Engineer: The target is a DUF2922 domain-containing protein from Lacticaseibacillus, possibly just one domain of it. The site spans a helix, the following loop and a nearby strand. The binder is a nanobody, and both chains are numbered sequentially.

Target: MLGNLVLTFLDSQNKKRNLTIREIPETVDPEAVKALVELITVQNFFGNDDISWYQSAYSAKLVLTTEKIYFSV

Starting nanobody: QVQLVESGGGLVQAGGSLRLSCAASGSTSSLDSNGWYRQAPGKERELVAAIRLSDDSTYYADSVKGRFTISRDNAKNTVYLQMNSLKPEDTAVYYCAALSIRYIIIYWGQGTQVTVSS

The predicted pose of the binder on its target:
């Protein structure tokens, strides 16, 4: 099952910013998620000259959605 | 799919130096970053140094700044960690890591032991 990995950071102004990565297997290794978040915060992959968007980690979660079809026409 | 092989660990006296190597093979074109982590017994794995592959910008943990240097050789798909002025508290298993942001994958090496005696 695939879900959306939602990484929440605090930017350099202490506001929350999300980074969402789609199509992540539910079997994703939590240690890989932690390492990914850490590398993002230290390497400044994203942002502009005035604001580092992903300055510190706040949370990470995998959002899974399932459907049960009761009927179709 | 990427394989990482570390080498260069060992036993060294305090104040000494070691150079760790991490050779990458496989689908390395998808990689965005390399890093070195370390884990001492009973402690969590911690990021020591990292290099962004697009522009070679580097990161160092405060505990190793000025003593450790991360570098790479693109032709060999190899990343290095030069460790100088080693201290007993640097004793740990050192792991090479490679990151692909696109696939949300961290590849890990097997680890190499570094032991610094006083």
């Amino acid at each position: 099952m695939l879900g959306n990995l939602v990484l929440t950071f605090l930017d350099s102004q202490n506001k929350k910013r999300n980074l969402t990565i789609r199509e992540i297997p539910e079997t994703v290794d939590p240690e890989a998620v932690k390492a990914l978040v850490e590398l993002i915060t230290v390497q400044n992959f994203f942002g502009n000259d005035d604001i580092s968007w992903y300055q510190s980690a706040y949370s990470a979660k995998l959002v899974l959605t399932t459907e049960k079809i009761y009927f179709s026409v | 799919q990427v394989q990482l092989v570390e080498s260069g660990g060992g036993l060294v006296q305090a104040g000494g130096s070691l150079r760790l190597s991490c050779a990458a093979s496989g689908s390395t074109s998808s990689l965005d970053s390399n890093g070195w982590y370390r884990q001492a017994p009973g402690k969590e794995r911690e990021l020591v140094a990292a290099i962004r592959l697009s522009d070679d910008s580097t990161y160092y943990a405060d505990s190793v700044k000025g003593r450790f240097t991360i570098s790479r050789d693109n032709a060999k798909n190899t990343v290095y960690l030069q460790m100088n002025s080693l201290k007993p508290e640097d004793t740990a298993v050192y792991y090479c890591a490679a990151l692909s942001i696109r696939y949300i994958i961290i590849y890990w090496g097997q680890g190499t032991q570094v032991t610094v005696s006083s």

Analyst: All structures and outcomes here are computed, not measured. Initially, the nanobody's framework and CDR3 lie against the target helix, while CDR1 and CDR2 meet the target loop around Q43.

Engineer: The first candidate changes the nanobody with I51->Y, L99->T and I104->K. What do the old residues touch?

Analyst: In CDR2, I51's backbone hydrogen-bonds to target Q43. In CDR3, L99 meets target L36 and L39, and I104 meets target I21 and L36. Predicted binding is reduced, with no reliable pose. Polar groups may suit this greasy surface poorly.

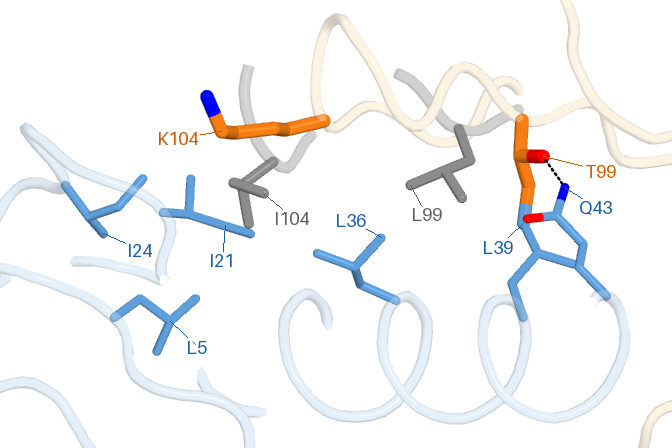
I104->K and L99->T near target I21, L36 and L39, with old side chains gray, new ones orange and target residues blue. Throughout, dashed lines are the polar contacts of just the one model drawn; only those that persist from model to model count as bonds in the text.

Engineer: What about Y59->F, I101->L and I104->S?

Analyst: Y59 in CDR2 rests on target V42, I101 in CDR3 on target F45, and I104 on target I21 and L36. These changes are expected to hurt. The pose is uncertain, though serine plausibly sacrifices hydrophobic contact.

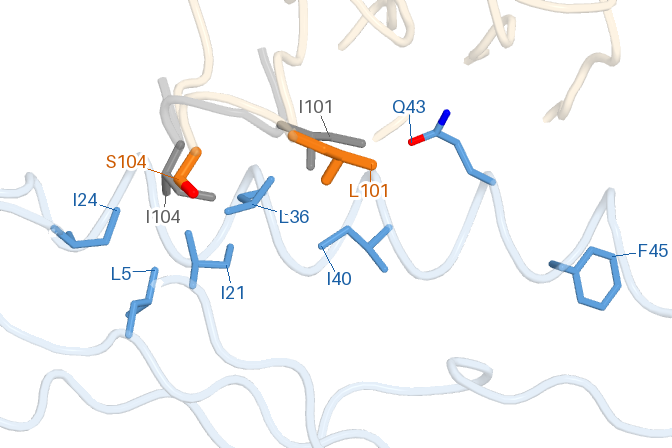
I104->S and I101->L near target I21, L36 and F45.

Engineer: And S57->T with L99->A?

Analyst: S57 in CDR2 has no steady partner, while L99 meets target L36 and L39. Predicted binding is essentially unchanged. No dependable pose emerges to explain why losing leucine is tolerated, and the starting design stays.

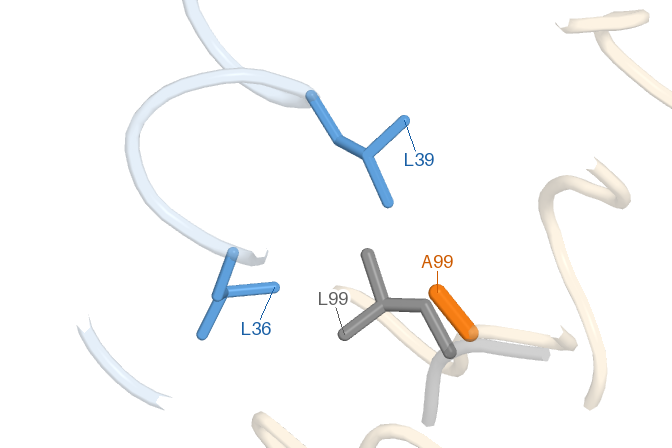
L99->A near target L36 and L39.

Engineer: How do A50->E, I101->L and I104->Y fare?

Analyst: A50 in CDR2 touches target Q43, I101 target F45, and I104 target I21 and L36. Predicted binding is weaker. Without a trustworthy pose, a buried glutamate or crowded tyrosine is only a guess.

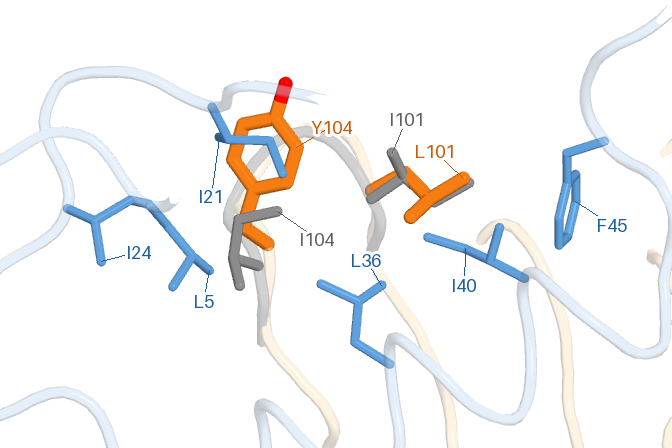
I104->Y and I101->L, overlaid on the earlier pose, near target I21, L36 and F45.

Engineer: Next come I51->V, R52->S and I101->V.

Analyst: I51 hydrogen-bonds to target Q43. Its neighbour R52 bonds to the backbone of target Q43 and N44 and, like I101, touches target F45. Predicted binding holds about level, so nothing is kept. V51 and S52 only graze the loop, but V101 contacts target F45 and F46, perhaps compensating.

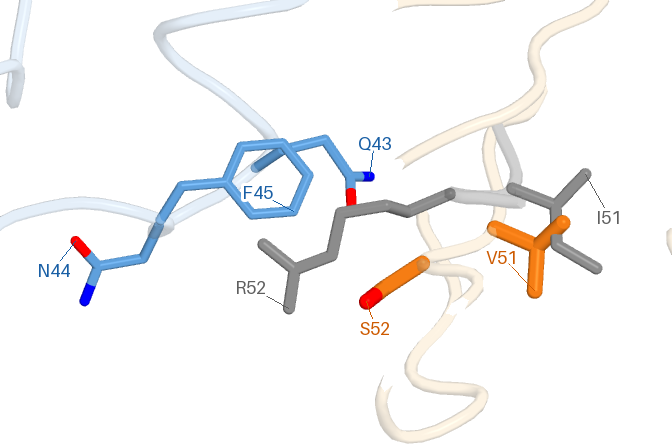
R52->S and I51->V near target Q43, N44 and F45.

Engineer: What happens with S33->T, S57->Y and I104->P?

Analyst: S33 in CDR1 hydrogen-bonds to target Q43, S57 lacks a steady contact, and I104 meets target I21 and L36. The modelled interface is about as good as before, and the starting design remains. T33 touches target L39 and Q43, Y57 brushes the loop, and P104 meets target L19 and I21. Nanobody L47 loses target L39, so gains and losses may cancel.

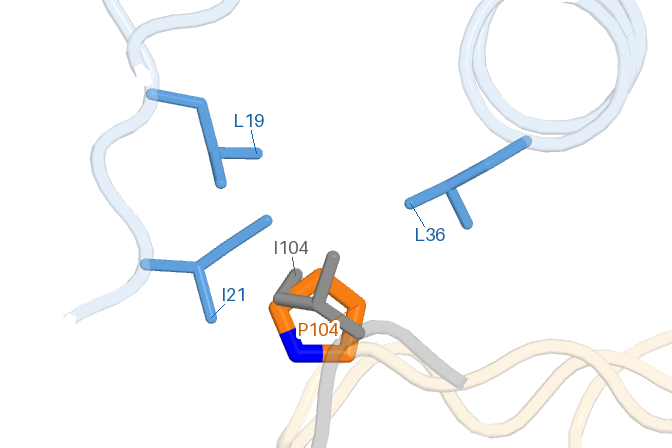
I104->P near target L19, I21 and L36, with the old binder overlaid on the new pose.

Engineer: And S33->H, R52->L and I101->L?

Analyst: S33 and R52 hydrogen-bond to the target loop, and R52 and I101 touch target F45. This set is predicted to destabilize the complex, and its placement is unresolved. Leucine cannot supply arginine's side-chain hydrogen bonds, but serine at 52 was tolerated, so that explanation is incomplete.

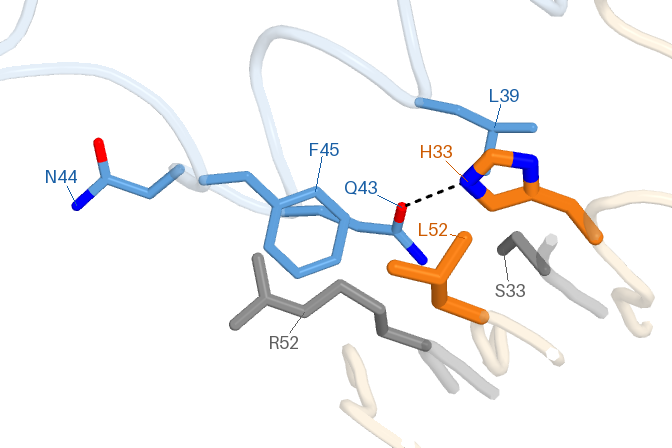
S33->H and R52->L near target Q43, N44 and F45.

Engineer: What about Y59->F, I101->M and I106->L?

Analyst: Y59 meets target V42, I101 target F45, and I106 in CDR3 the helix at target A32 and A35. Predicted binding is greatly improved, making this the best design so far. F59 keeps V42, M101 reaches target I40, F46 and Y54, and L106 covers target A35 and L36. Nanobody L99 gains target I40, while I104 loses target L36. Flexible methionine probably reaches where isoleucine cannot, though no change is isolated.

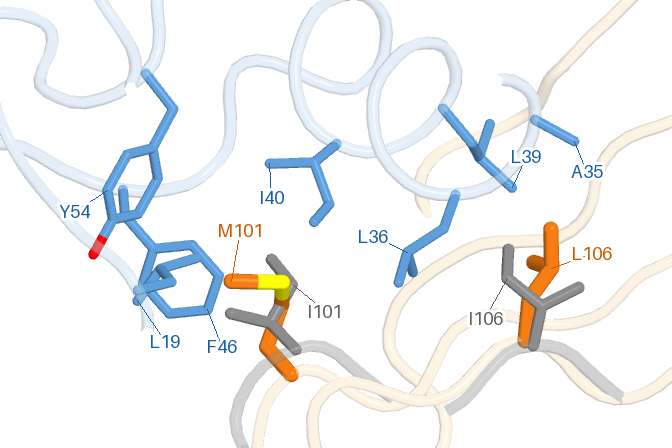
I101->M and I106->L near target A35, L36, I40, F46 and Y54, with the old binder overlaid on the new pose.

Engineer: From that design, what do R52->I and L106->Q do?

Analyst: R52 bonds to the target loop's backbone and touches target F45, while L106 covers target A35 and L36. The modelled interface deteriorates sharply, leaving no credible pose. Glutamine may be too polar for the helix face, and isoleucine a poor fit at the loop.

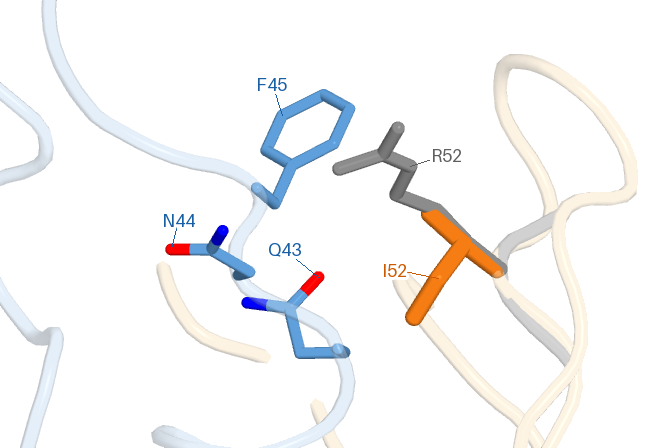
R52->I, overlaid on the earlier pose, near target Q43, N44 and F45.

Engineer: Then F59->W, I104->L and L106->A?

Analyst: F59 meets target V42, I104 now target L19 and I21, and L106 target A35 and L36. Predicted binding is weaker. W59 and L104 keep the same partners, but A106 hardly reaches L36, suggesting that it leaves the helix underfilled.

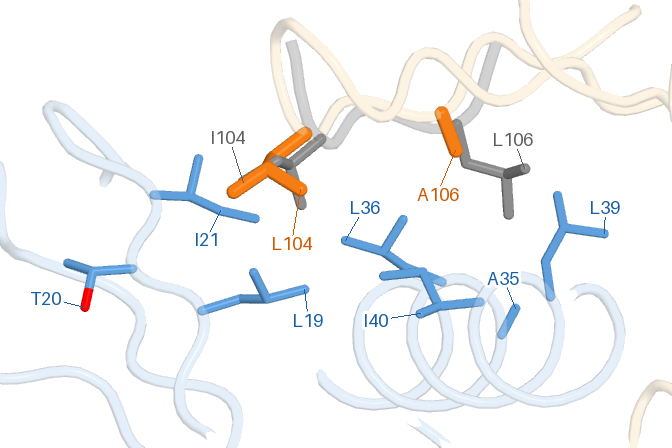
I104->L and L106->A near target L19, I21, A35 and L36.

Engineer: How about S33->M, G35->S and I104->L?

Analyst: In CDR1, S33 touches target Q43 and G35 skims target L39, while I104 meets target L19 and I21. The combination is expected to hurt. Yet M33 spreads over target L39, V42, Q43 and F46, S35 meets L39, and L104 keeps its partners. Nanobody R52 trades target F45 for F46, which S57 also gains and M101 loses. That rearrangement may be costly, but the contacts give no clear cause.

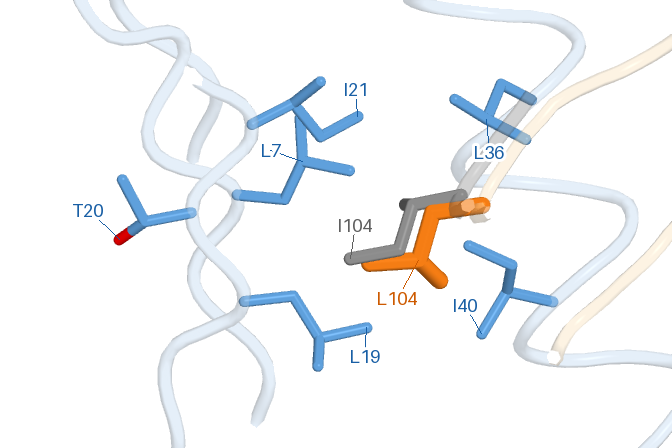
I104->L near target L19, I21 and L36.

Engineer: What about F59->Y with Y103->P?

Analyst: F59 rests on target V42, and Y103 in CDR3 has no steady partner. The pair is predicted to stabilize the complex and becomes the best design so far. Y59 keeps V42, and P103 makes no lasting contact. Nanobody I104 regains target L36, while M101 loses target Y54. Proline may stiffen CDR3 usefully, though the restored tyrosine could also contribute.

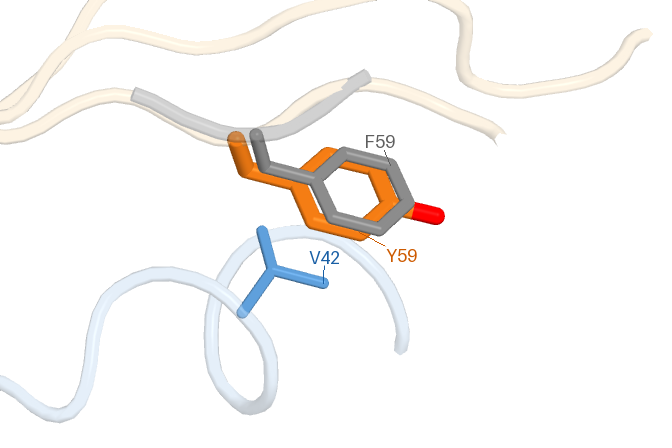
F59->Y beside target V42.

Engineer: Building on that, what do I51->S and L106->V do?

Analyst: I51 only brushes target Q43, and L106 covers target A35 and L36. Predicted binding is much weaker. S51 still brushes Q43, while V106 retains only L36. Valine may be too short, and serine might loosen the nanobody's own packing beneath CDR2.

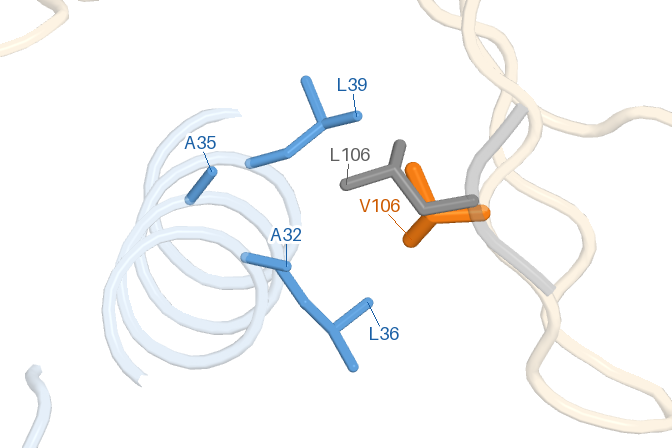
L106->V near target A35 and L36.

Engineer: And M101->I, P103->Y and I104->V?

Analyst: M101 currently meets target I40 and F45, P103 has no steady contact, and I104 meets target L19, I21 and L36. The modelled interface deteriorates. The pose shifts, with I101 on target L36 and F45, Y103 grazing target I24, and V104 among target residues including L5, I21, V28 and V33. Nanobody S33 loses target Q43, and framework Y37 loses its hydrogen bond and contact with target A35. The new contacts apparently fail to repay those losses.

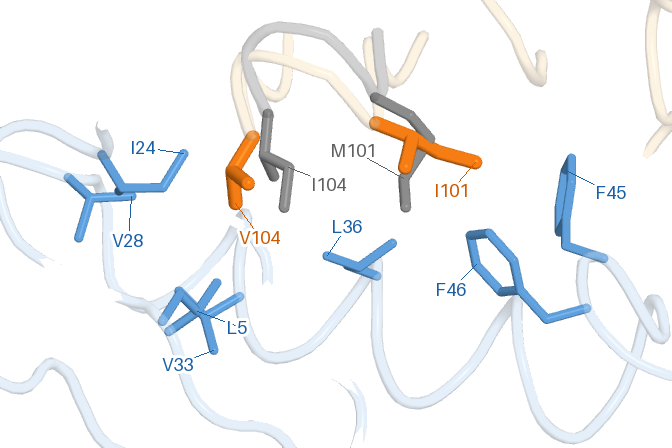
I104->V and M101->I near target L5, V28, V33, L36 and F45, with the old binder overlaid on the new pose.

Engineer: What comes of S33->I, S57->A and I104->V?

Analyst: S33 touches target Q43 and F45, S57 has no steady partner, and I104 meets target L19, I21 and L36. Predicted binding is stronger, and this is now the best design so far. I33 contacts target L39, F45 and F46, A57 grazes F45, and V104 keeps I21 and L36. Nanobody D32 gains F46, A50 gains F45, and R52's hydrogen bond moves from the backbone of target Q43 to that of F45. Better burial of the target's phenylalanines is a plausible reason.

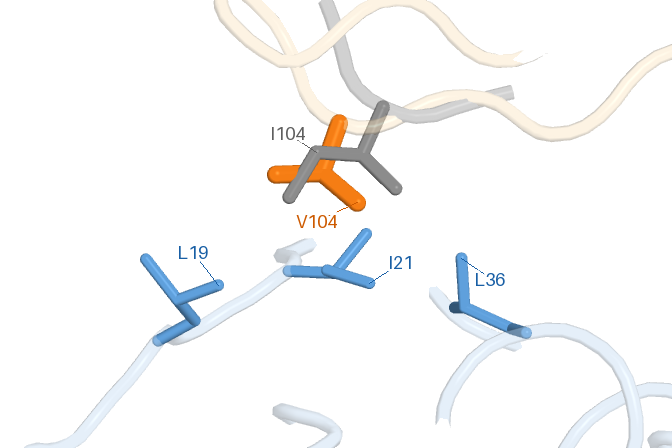
I104->V near target L19, I21 and L36.

Engineer: From there, what about R52->Y, M101->F and L106->K?

Analyst: R52 touches target F45 and bonds to its backbone, M101 meets target I40, F46 and Y54, and L106 covers target A35 and L36. These are expected to hurt badly. No pose is convincing, but rigid rings may fit poorly, and lysine would bring charge to a hydrophobic face.

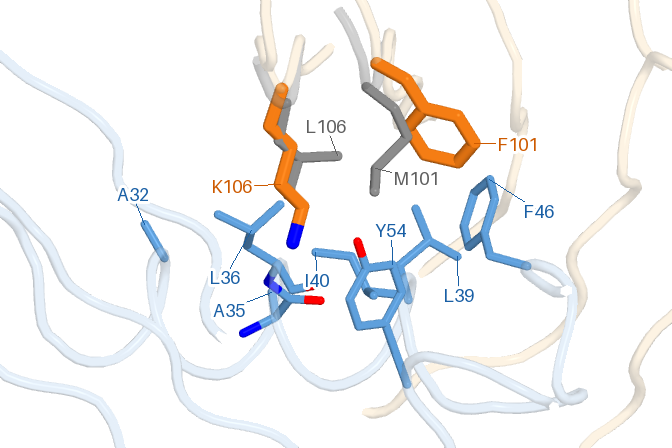
M101->F and L106->K, overlaid on the earlier pose, near target A35, L36, I40, F46 and Y54.

Engineer: And R52->F, T58->S and L99->Y?

Analyst: R52 holds target F45, T58 in CDR2 skims target Q43 and F45, and L99 nestles against target L39, I40 and F46. Predicted binding is sharply reduced, with the placement in doubt. Tyrosine may overfill the space at 99, and phenylalanine cannot replace arginine's hydrogen bond.

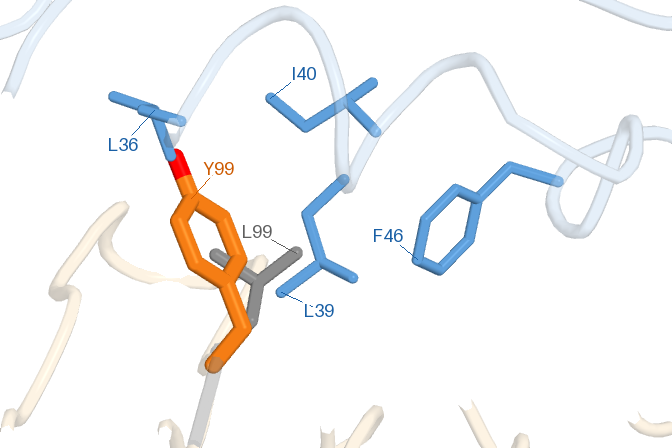
L99->Y, overlaid on the earlier pose, near target L39, I40 and F46.

Engineer: What about I33->S, A57->S and M101->I?

Analyst: I33 meets target L39, F45 and F46, A57 grazes F45, and M101 reaches target I40, F46 and Y54. Restoring the starting residues is predicted to destabilize the complex greatly. S33 touches target Q43 and F45, S57 loses contact, and I101 meets only F45 and F46. Nanobody R52 bonds to Q43 again, A50 loses F45, and D32 trades F46 for F45. The hydrophobic cluster seems to come partly undone.

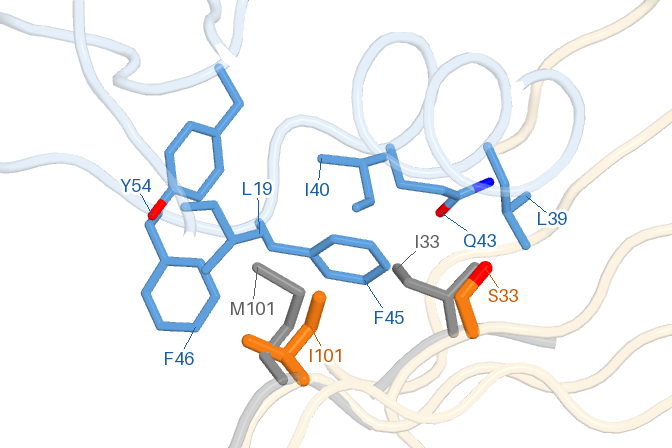
M101->I and I33->S near target L39, I40, F45, F46 and Y54.

Engineer: Which design is best overall?

Analyst: The one carrying S33->I, S57->A, I101->M, Y103->P, I104->V and I106->L. Its interface is confidently modelled, and predicted binding is far stronger than at the start.

Final nanobody: QVQLVESGGGLVQAGGSLRLSCAASGSTSSLDINGWYRQAPGKERELVAAIRLSDDATYYADSVKGRFTISRDNAKNTVYLQMNSLKPEDTAVYYCAALSMRPVILYWGQGTQVTVSS

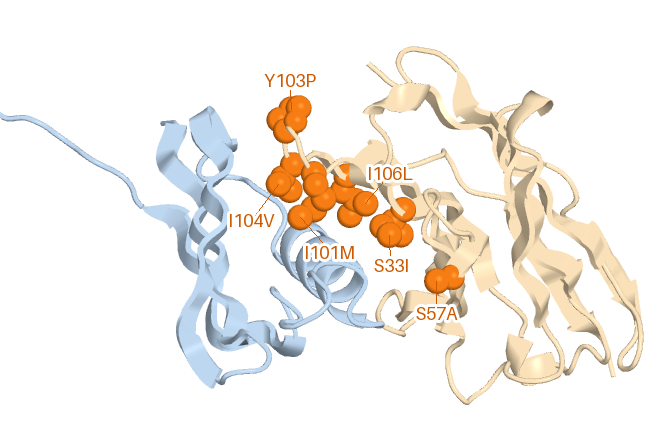
The final complex, with the target pale blue, the binder pale orange and side chains that differ from the start as orange spheres.

Engineer: So what does this target want from a binder?

Analyst: The predictions favor mainly aliphatic side chains, closely matched in shape. Binder I33, L99 and M101 surround target F46, also covering L39, I40, F45 and Y54 between them. Leucine at 106 spans target A35 and L36, and a compact hydrophobic residue at 104 meets target I21 and L36. Arginine at 52 suits target F45 and its backbone, and tyrosine at 59 suits target V42. Proline at 103 may help indirectly. Framework Y37, L47 and W108 support the helix, while binder E44 forms a salt bridge with target K34, despite the like charge of target E31 nearby.

The predictions disfavor shorter or polar residues at 106, polar ones at 104, aromatic rings at 99 or 101, and hydrophobic replacements at 52. Since changes always come in groups, each preference is an inference, and extra contacts alone do not ensure stronger predicted binding.